User: How does this starting nanobody sit on its target, a DUF4031 domain-containing protein?

Target: MTVYVDVLMNHGWKLRGHPTKNCHMFTDGDIEELHEMAEAIGMKRSWFQDKRIKHYDLHARRRQKAVELGAVEVSRREAVKIWQTLK

Nanobody: QVQLVEYGGGSVQAGGYLRLSCVASGSTLGIAAMGWYRQAPGKERELVASIFRGGFSNYADSVKGRFTISRDNAKNTVYLQMNSLKPEDTAVYYCAAILRDEDAPLYWGQGTQVTVSS

A model of the two together, with the target as the first chain:
Amino acid sequence: MTVYVDVLMNHGWKLRGHPTKNCHMFTDGDIEELHEMAEAIGMKRSWFQDKRIKHYDLHARRRQKAVELGAVEVSRREAVKIWQTLK
Amino acid sequence: QVQLVEYGGGSVQAGGYLRLSCVASGSTLGIAAMGWYRQAPGKERELVASIFRGGFSNYADSVKGRFTISRDNAKNTVYLQMNSLKPEDTAVYYCAAILRDEDAPLYWGQGTQVTVSS
């Protein structure tokens, strides 16, 4: 199982009116691994972004929880390389 | 509330093996994942392996290929098979349970000592 989280960045999202940093959580393996991680860190399945890069958007607390559960932290450069393998 | 009890720690020579078990009791239906963590003296606690309700598992790079996490849902028990043990594996090993509720804390066992001598 390999689930990745990239770098927290300002992507224009707000939580209760406050700007917040988010990262992407994604996988290069079985998509059900991503959903299992999302459930474990308290996310709803409906928050899944079924885009070219299938992912969830995490704020800092959820990102930390995912890392505690085994998500692999990647830099922006590393994330782009992984995304290029997803077709 | 969830209570976790670890079994199976001990002393072994390098190259040997041990099997840890962790029995969960109490309100176990909300558990989304269980895991093994370890803490060596002077170091931070680190993830060793985790297993999710759906059966997927994660491993630290330092233990991949040597350790295997598994579970028996009927017994609410998670196992860690530790093969090819090295002195660097010496630590207190803790079982943890992770609940689906994002606000819930992780639940921890009391820990079991694993000592690997050369």

Advisor: Every structure and outcome here comes from prediction, with nothing measured in a lab. Numbering is sequential along each chain, without an antibody scheme.

The nanobody covers a mostly helical patch. In CDR2, F52 rests on target E36, M37, A40 and L69, F56 lies along target E32, E33 and E36, and the G54 backbone hydrogen-bonds to E36. Binder S50 and N58 hydrogen-bond to the target's L69 backbone, and framework Y37 to that of E68. CDR1's A32 touches target A40. In CDR3, I98 meets target L69, while R100, E102 and D103 form salt bridges with target E39, R62 and R61, respectively.

User: What does F52V+R100L do to the binder?

Advisor: It is expected to reduce affinity. The candidate has no reliable pose, so its contacts are unknown. Valine shrinks the side chain facing target M37 and L69, and leucine cannot form a salt bridge with target E39. Either could matter. The starting design remains the parent sequence.

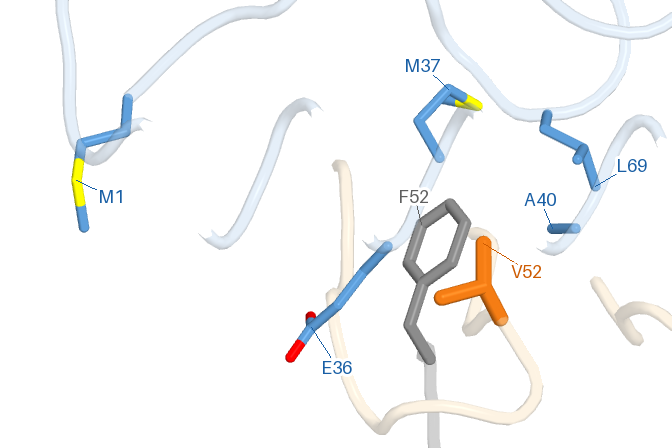
F52V near target M1, E36, M37, A40 and L69, with the old side chain gray, the new one orange and target residues blue. Here and below, any dashes link polar atoms that lie close in one sampled model; the text goes by what most predictions agree on, which may be fewer bonds.

User: What about L106F, in CDR3?

Advisor: Predicted affinity increases greatly. Leucine only grazes target E68, whereas phenylalanine lies against K65 and E68, probably because its broad ring covers the hydrocarbon stems of these charged residues. Binder S57 also gains a backbone hydrogen bond with target M1. This becomes the parent sequence.

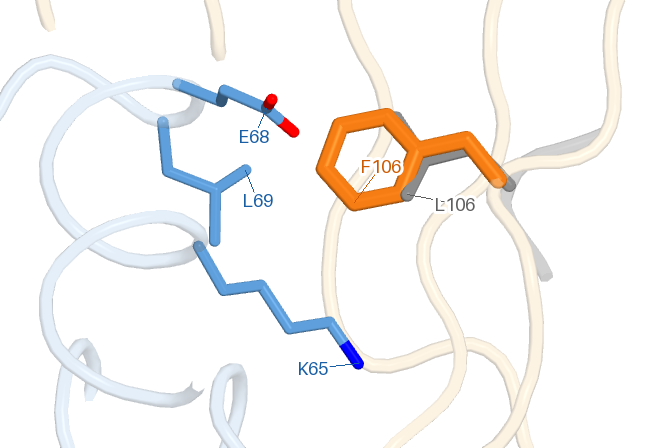
L106F beside target K65, E68 and L69.

User: And I98W+F106L?

Advisor: The pair is computed to be unfavorable and is dropped. Tryptophan reaches target E68 as well as L69, but the restored leucine again hardly meets E68, and CDR2 loses contacts with target M1 and G70. Removing F106 is the likely cost, though W98 is not tested alone.

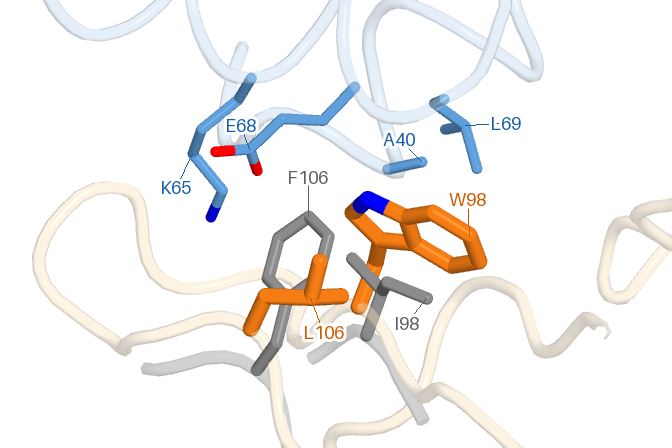
I98W+F106L with target A40, K65, E68 and L69.

User: How does N58Y+P105E fare?

Advisor: This candidate is more likely to bind, by the model, and becomes the parent sequence. Y58 stays against target G70 and trades asparagine's hydrogen bond to the L69 backbone for one to E33, plausibly through its longer reach. E105 brushes target K65, where proline has no lasting contact.

CDR2 lets go of target M1, while CDR3 settles in: I98 meets target A40, A104 meets I41, and the D103 backbone hydrogen-bonds to K65. Neither mutation can take sole credit.

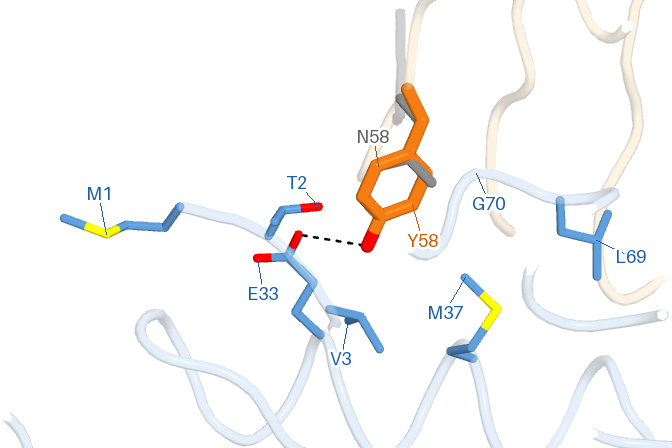
N58Y among target M1, T2, V3, E33, M37, L69 and G70.

User: What happens with Y58K+E102P?

Advisor: Predicted affinity decreases, so the parent sequence stays. Lysine keeps the G70 contact, forms a salt bridge with target E33 and hydrogen-bonds to the M1 backbone. P102 skims target G42, R62 and K65, where glutamate has no steady partner in this parent. These contacts do not explain the decline.

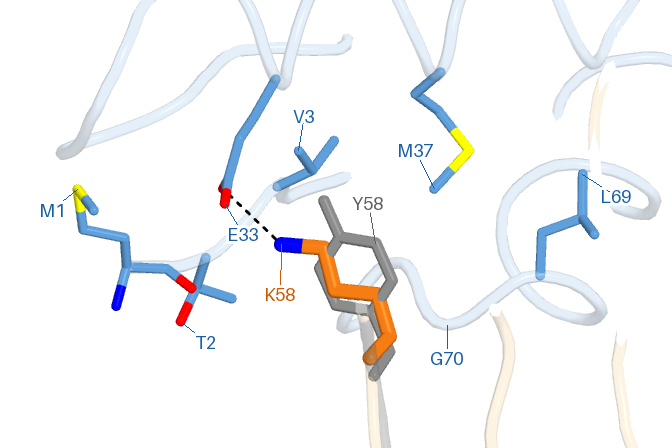
Y58K among target M1, T2, V3, E33, M37, L69 and G70.

User: What if both CDR2 phenylalanines change, in F52I+F56H?

Advisor: That is expected to reduce affinity and is not kept. I52 retains target E36 but loses M37, A40 and L69. H56 touches target E33 and hydrogen-bonds to E36, but leaves D30 and E32 uncovered. The binder's G54 hydrogen bond also goes. Small gains at target L69 and V3 apparently cannot offset the thinner packing.

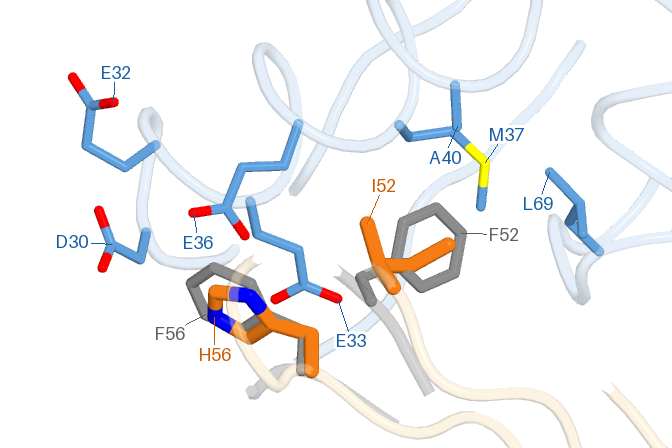
F52I+F56H with target D30, E32, E33, E36, M37, A40 and L69.

User: And F52S+F56N at the same positions?

Advisor: The candidate is much less likely to bind, by the model, and is set aside. No dependable pose emerges. Small polar side chains probably cannot replace the surface that the rings lay over the target from D30 to A40.

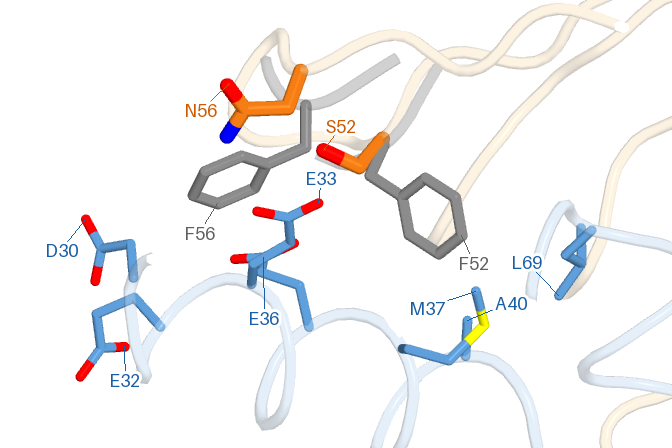
F52S+F56N, overlaid on the earlier design's pose, with target D30, E32, E33, E36, M37, A40 and L69.

User: How about S50M+F56R?

Advisor: Predicted affinity decreases sharply, leaving the parent sequence in place. Arginine might seem suited to the target's acidic D30, E32, E33 and E36, but the pose is too uncertain to show any pairing. It removes the ring there, while methionine replaces the small serine that hydrogen-bonds to target L69. Either could be responsible.

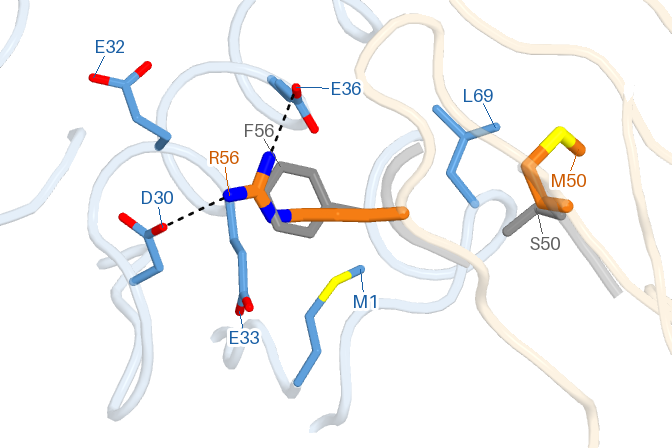
S50M+F56R near target M1, D30, E32, E33, E36 and L69.

User: What does R53L+Y58K give?

Advisor: It is computed to be strongly unfavorable and is discarded. Binder position 53 only grazes target E36 with either residue. K58 again pairs with target E33 and touches G70, but CDR3 loses contacts with I41 and K65. Both K58 candidates fall behind, hinting that a salt bridge does not replace tyrosine, though each carries another mutation.

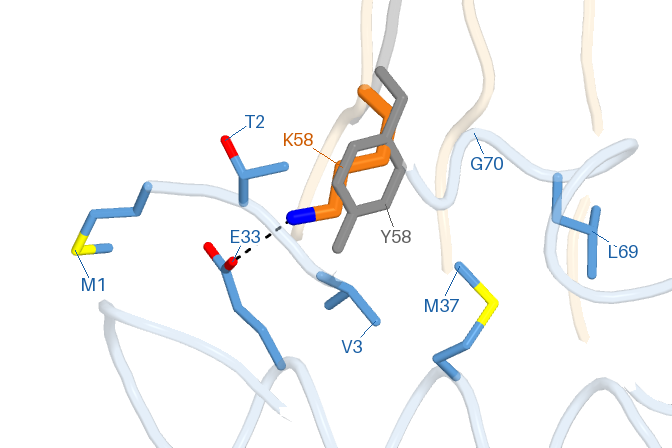
Y58K with target M1, T2, V3, E33, M37, L69 and G70.

User: And F56I+E105G?

Advisor: This pair is expected to reduce affinity greatly and is not carried forward. Isoleucine keeps target E33 and E36 but misses D30 and E32, and glycine gives up a light touch on K65. Binder E102 gains a salt bridge with target R62, but Y58, I98 and D103 each lose a contact. Reduced coverage and a floppier CDR3 could both contribute.

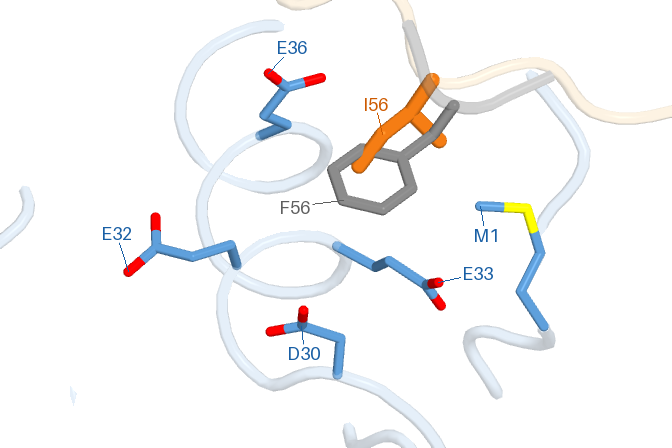
F56I beside target M1, D30, E32, E33 and E36.

User: What comes of S50P+F52W?

Advisor: Binding is far less likely, by the model, so the parent sequence stands. The candidate cannot be placed with confidence. Proline removes the serine that hydrogen-bonds to target L69 and may distort the strand, while tryptophan may be too bulky beside target M37 and A40.

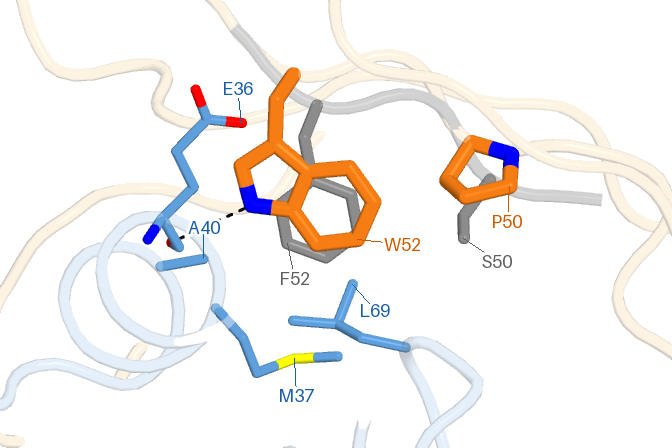
S50P+F52W near target E36, M37, A40 and L69.

User: What about A33W, in the binder's CDR1?

Advisor: Predicted affinity decreases steeply, and alanine stays. It lightly touches target A40 and L69, whereas tryptophan presses on L69. Binder A32 gains target E39, but F52 loses L69, and D103 and A104 lose K65. The large ring seems to displace its neighbors.

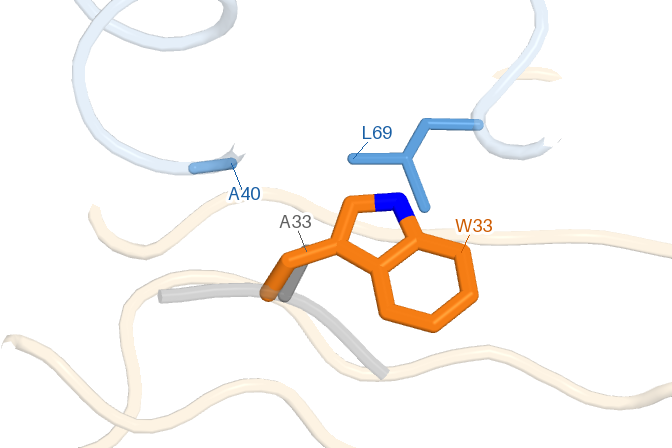
A33W beside target A40 and L69.

User: How does F52L+I98V compare?

Advisor: It is expected to enhance affinity and becomes the parent sequence. L52 holds target E36 and M37 but releases A40 and L69, which V98 now only brushes. Binder S50 moves against L69. Slightly smaller side chains may let the surfaces settle together, and leucine keeps the M37 contact that isoleucine loses. Still, the contacts explain the gain only partly, and neither mutation is isolated.

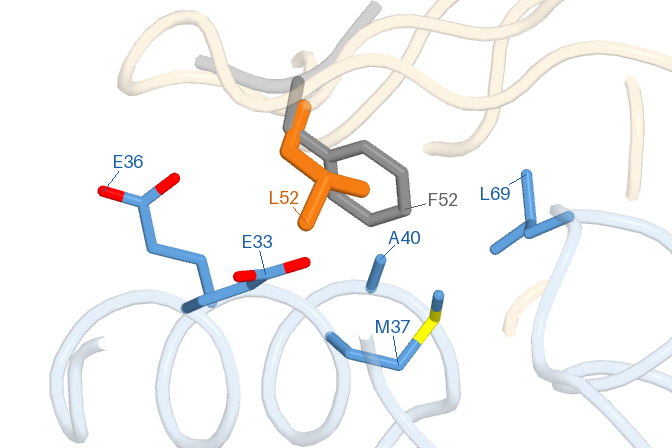
F52L with target E33, E36, M37, A40 and L69.

User: What about D101S+E105I?

Advisor: Predicted affinity is essentially unchanged, so the parent sequence is retained. Binder position 101 skims target G42 either way. In this parent, E105 forms a salt bridge with target R61, while isoleucine merely brushes K65. That bridge therefore looks dispensable.

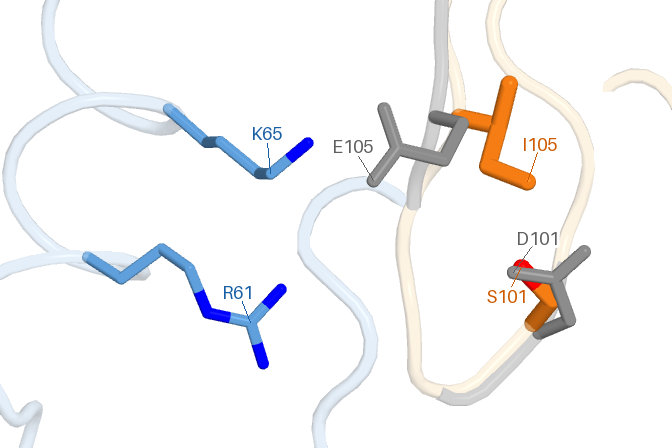
D101S+E105I with target R61 and K65.

User: And D101S alone?

Advisor: It is computed to be neutral and is not adopted. Serine, like aspartate, scarcely reaches target G42, which suggests the charge contributes little here.

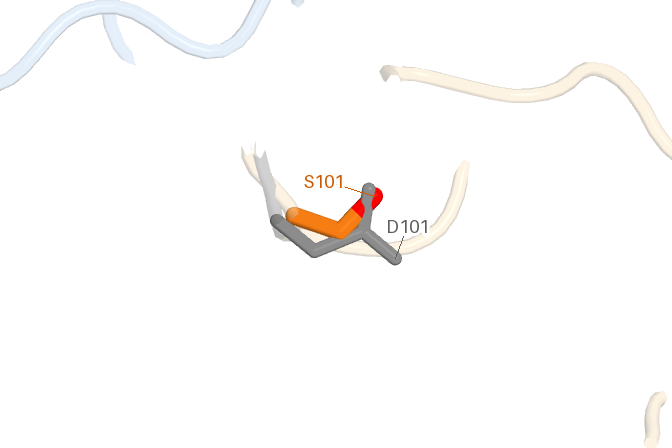
D101S, with no target residue near enough to draw.

User: What does L29S+E105I do?

Advisor: The candidate is about as likely to bind, by the model, and the parent sequence stays. CDR1 position 29 has no stable target contact with either residue. I105 again exchanges the bridge to target R61 for a glancing touch on K65, at no evident cost.

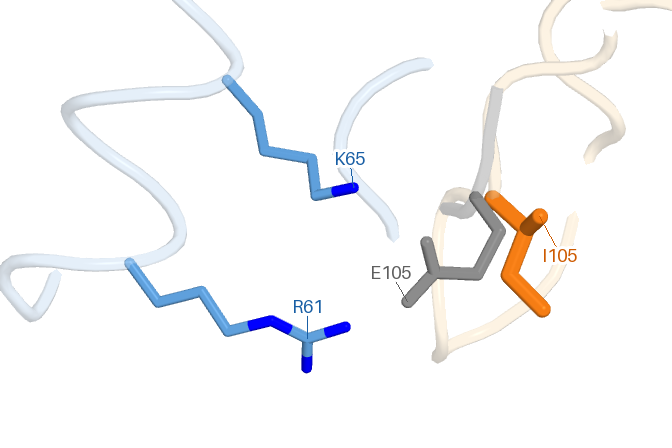
E105I beside target R61 and K65.

User: And D101S+E102P?

Advisor: Expected affinity holds level, so neither mutation is kept. S101 still skims target G42. E102 grazes target G42, K44, R61 and R62, whereas P102 hydrogen-bonds to R62 through its backbone. This stretch of CDR3 appears tolerant.

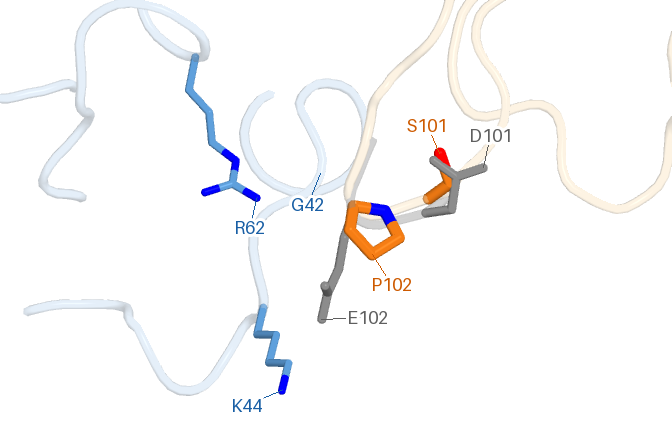
D101S+E102P with target G42, K44 and R62.

User: Which design comes out best, and what does this target want?

Advisor: The best carries F52L+N58Y+I98V+P105E+L106F. It has a confidently predicted interface and is expected to bind far better than the start.

Final sequence: QVQLVEYGGGSVQAGGYLRLSCVASGSTLGIAAMGWYRQAPGKERELVASILRGGFSYYADSVKGRFTISRDNAKNTVYLQMNSLKPEDTAVYYCAAVLRDEDAEFYWGQGTQVTVSS

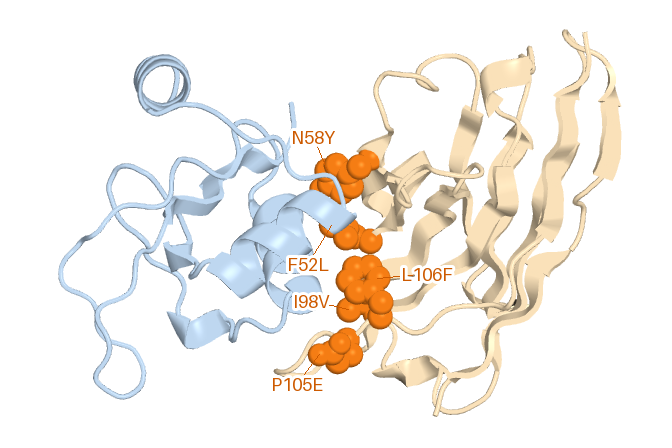
The final complex, with the target pale blue, the binder pale orange and side chains that differ from the start as orange spheres.

The predictions favor well-fitted packing, even over charged target residues. Phenylalanine at binder position 106 is the clearest single gain, first meeting target K65 and E68 and, in the final design, L69. In CDR2, they favor F56 across target D30, E32, E33 and E36, and Y58 against M37 and G70 with a hydrogen bond to E33. Medium-sized L52, against target E36 and M37, does best together with V98.

Around these, binder Y37 and S50 hydrogen-bond to the target's E68 and L69 backbone, G54 holds E36, and A104 meets I41 and K65. R53 and R100 pair with target E39, though their individual worth is untested. Binder positions 29, 101, 102 and 105 tolerate some substitution.

The predictions disfavor bulk at binder position 33. With less certainty, since these mutations come in pairs, they also argue against replacing S50, F56 or Y58, and against very small or very large residues at 52. On this target, a new salt bridge is no dependable substitute for a well-placed ring.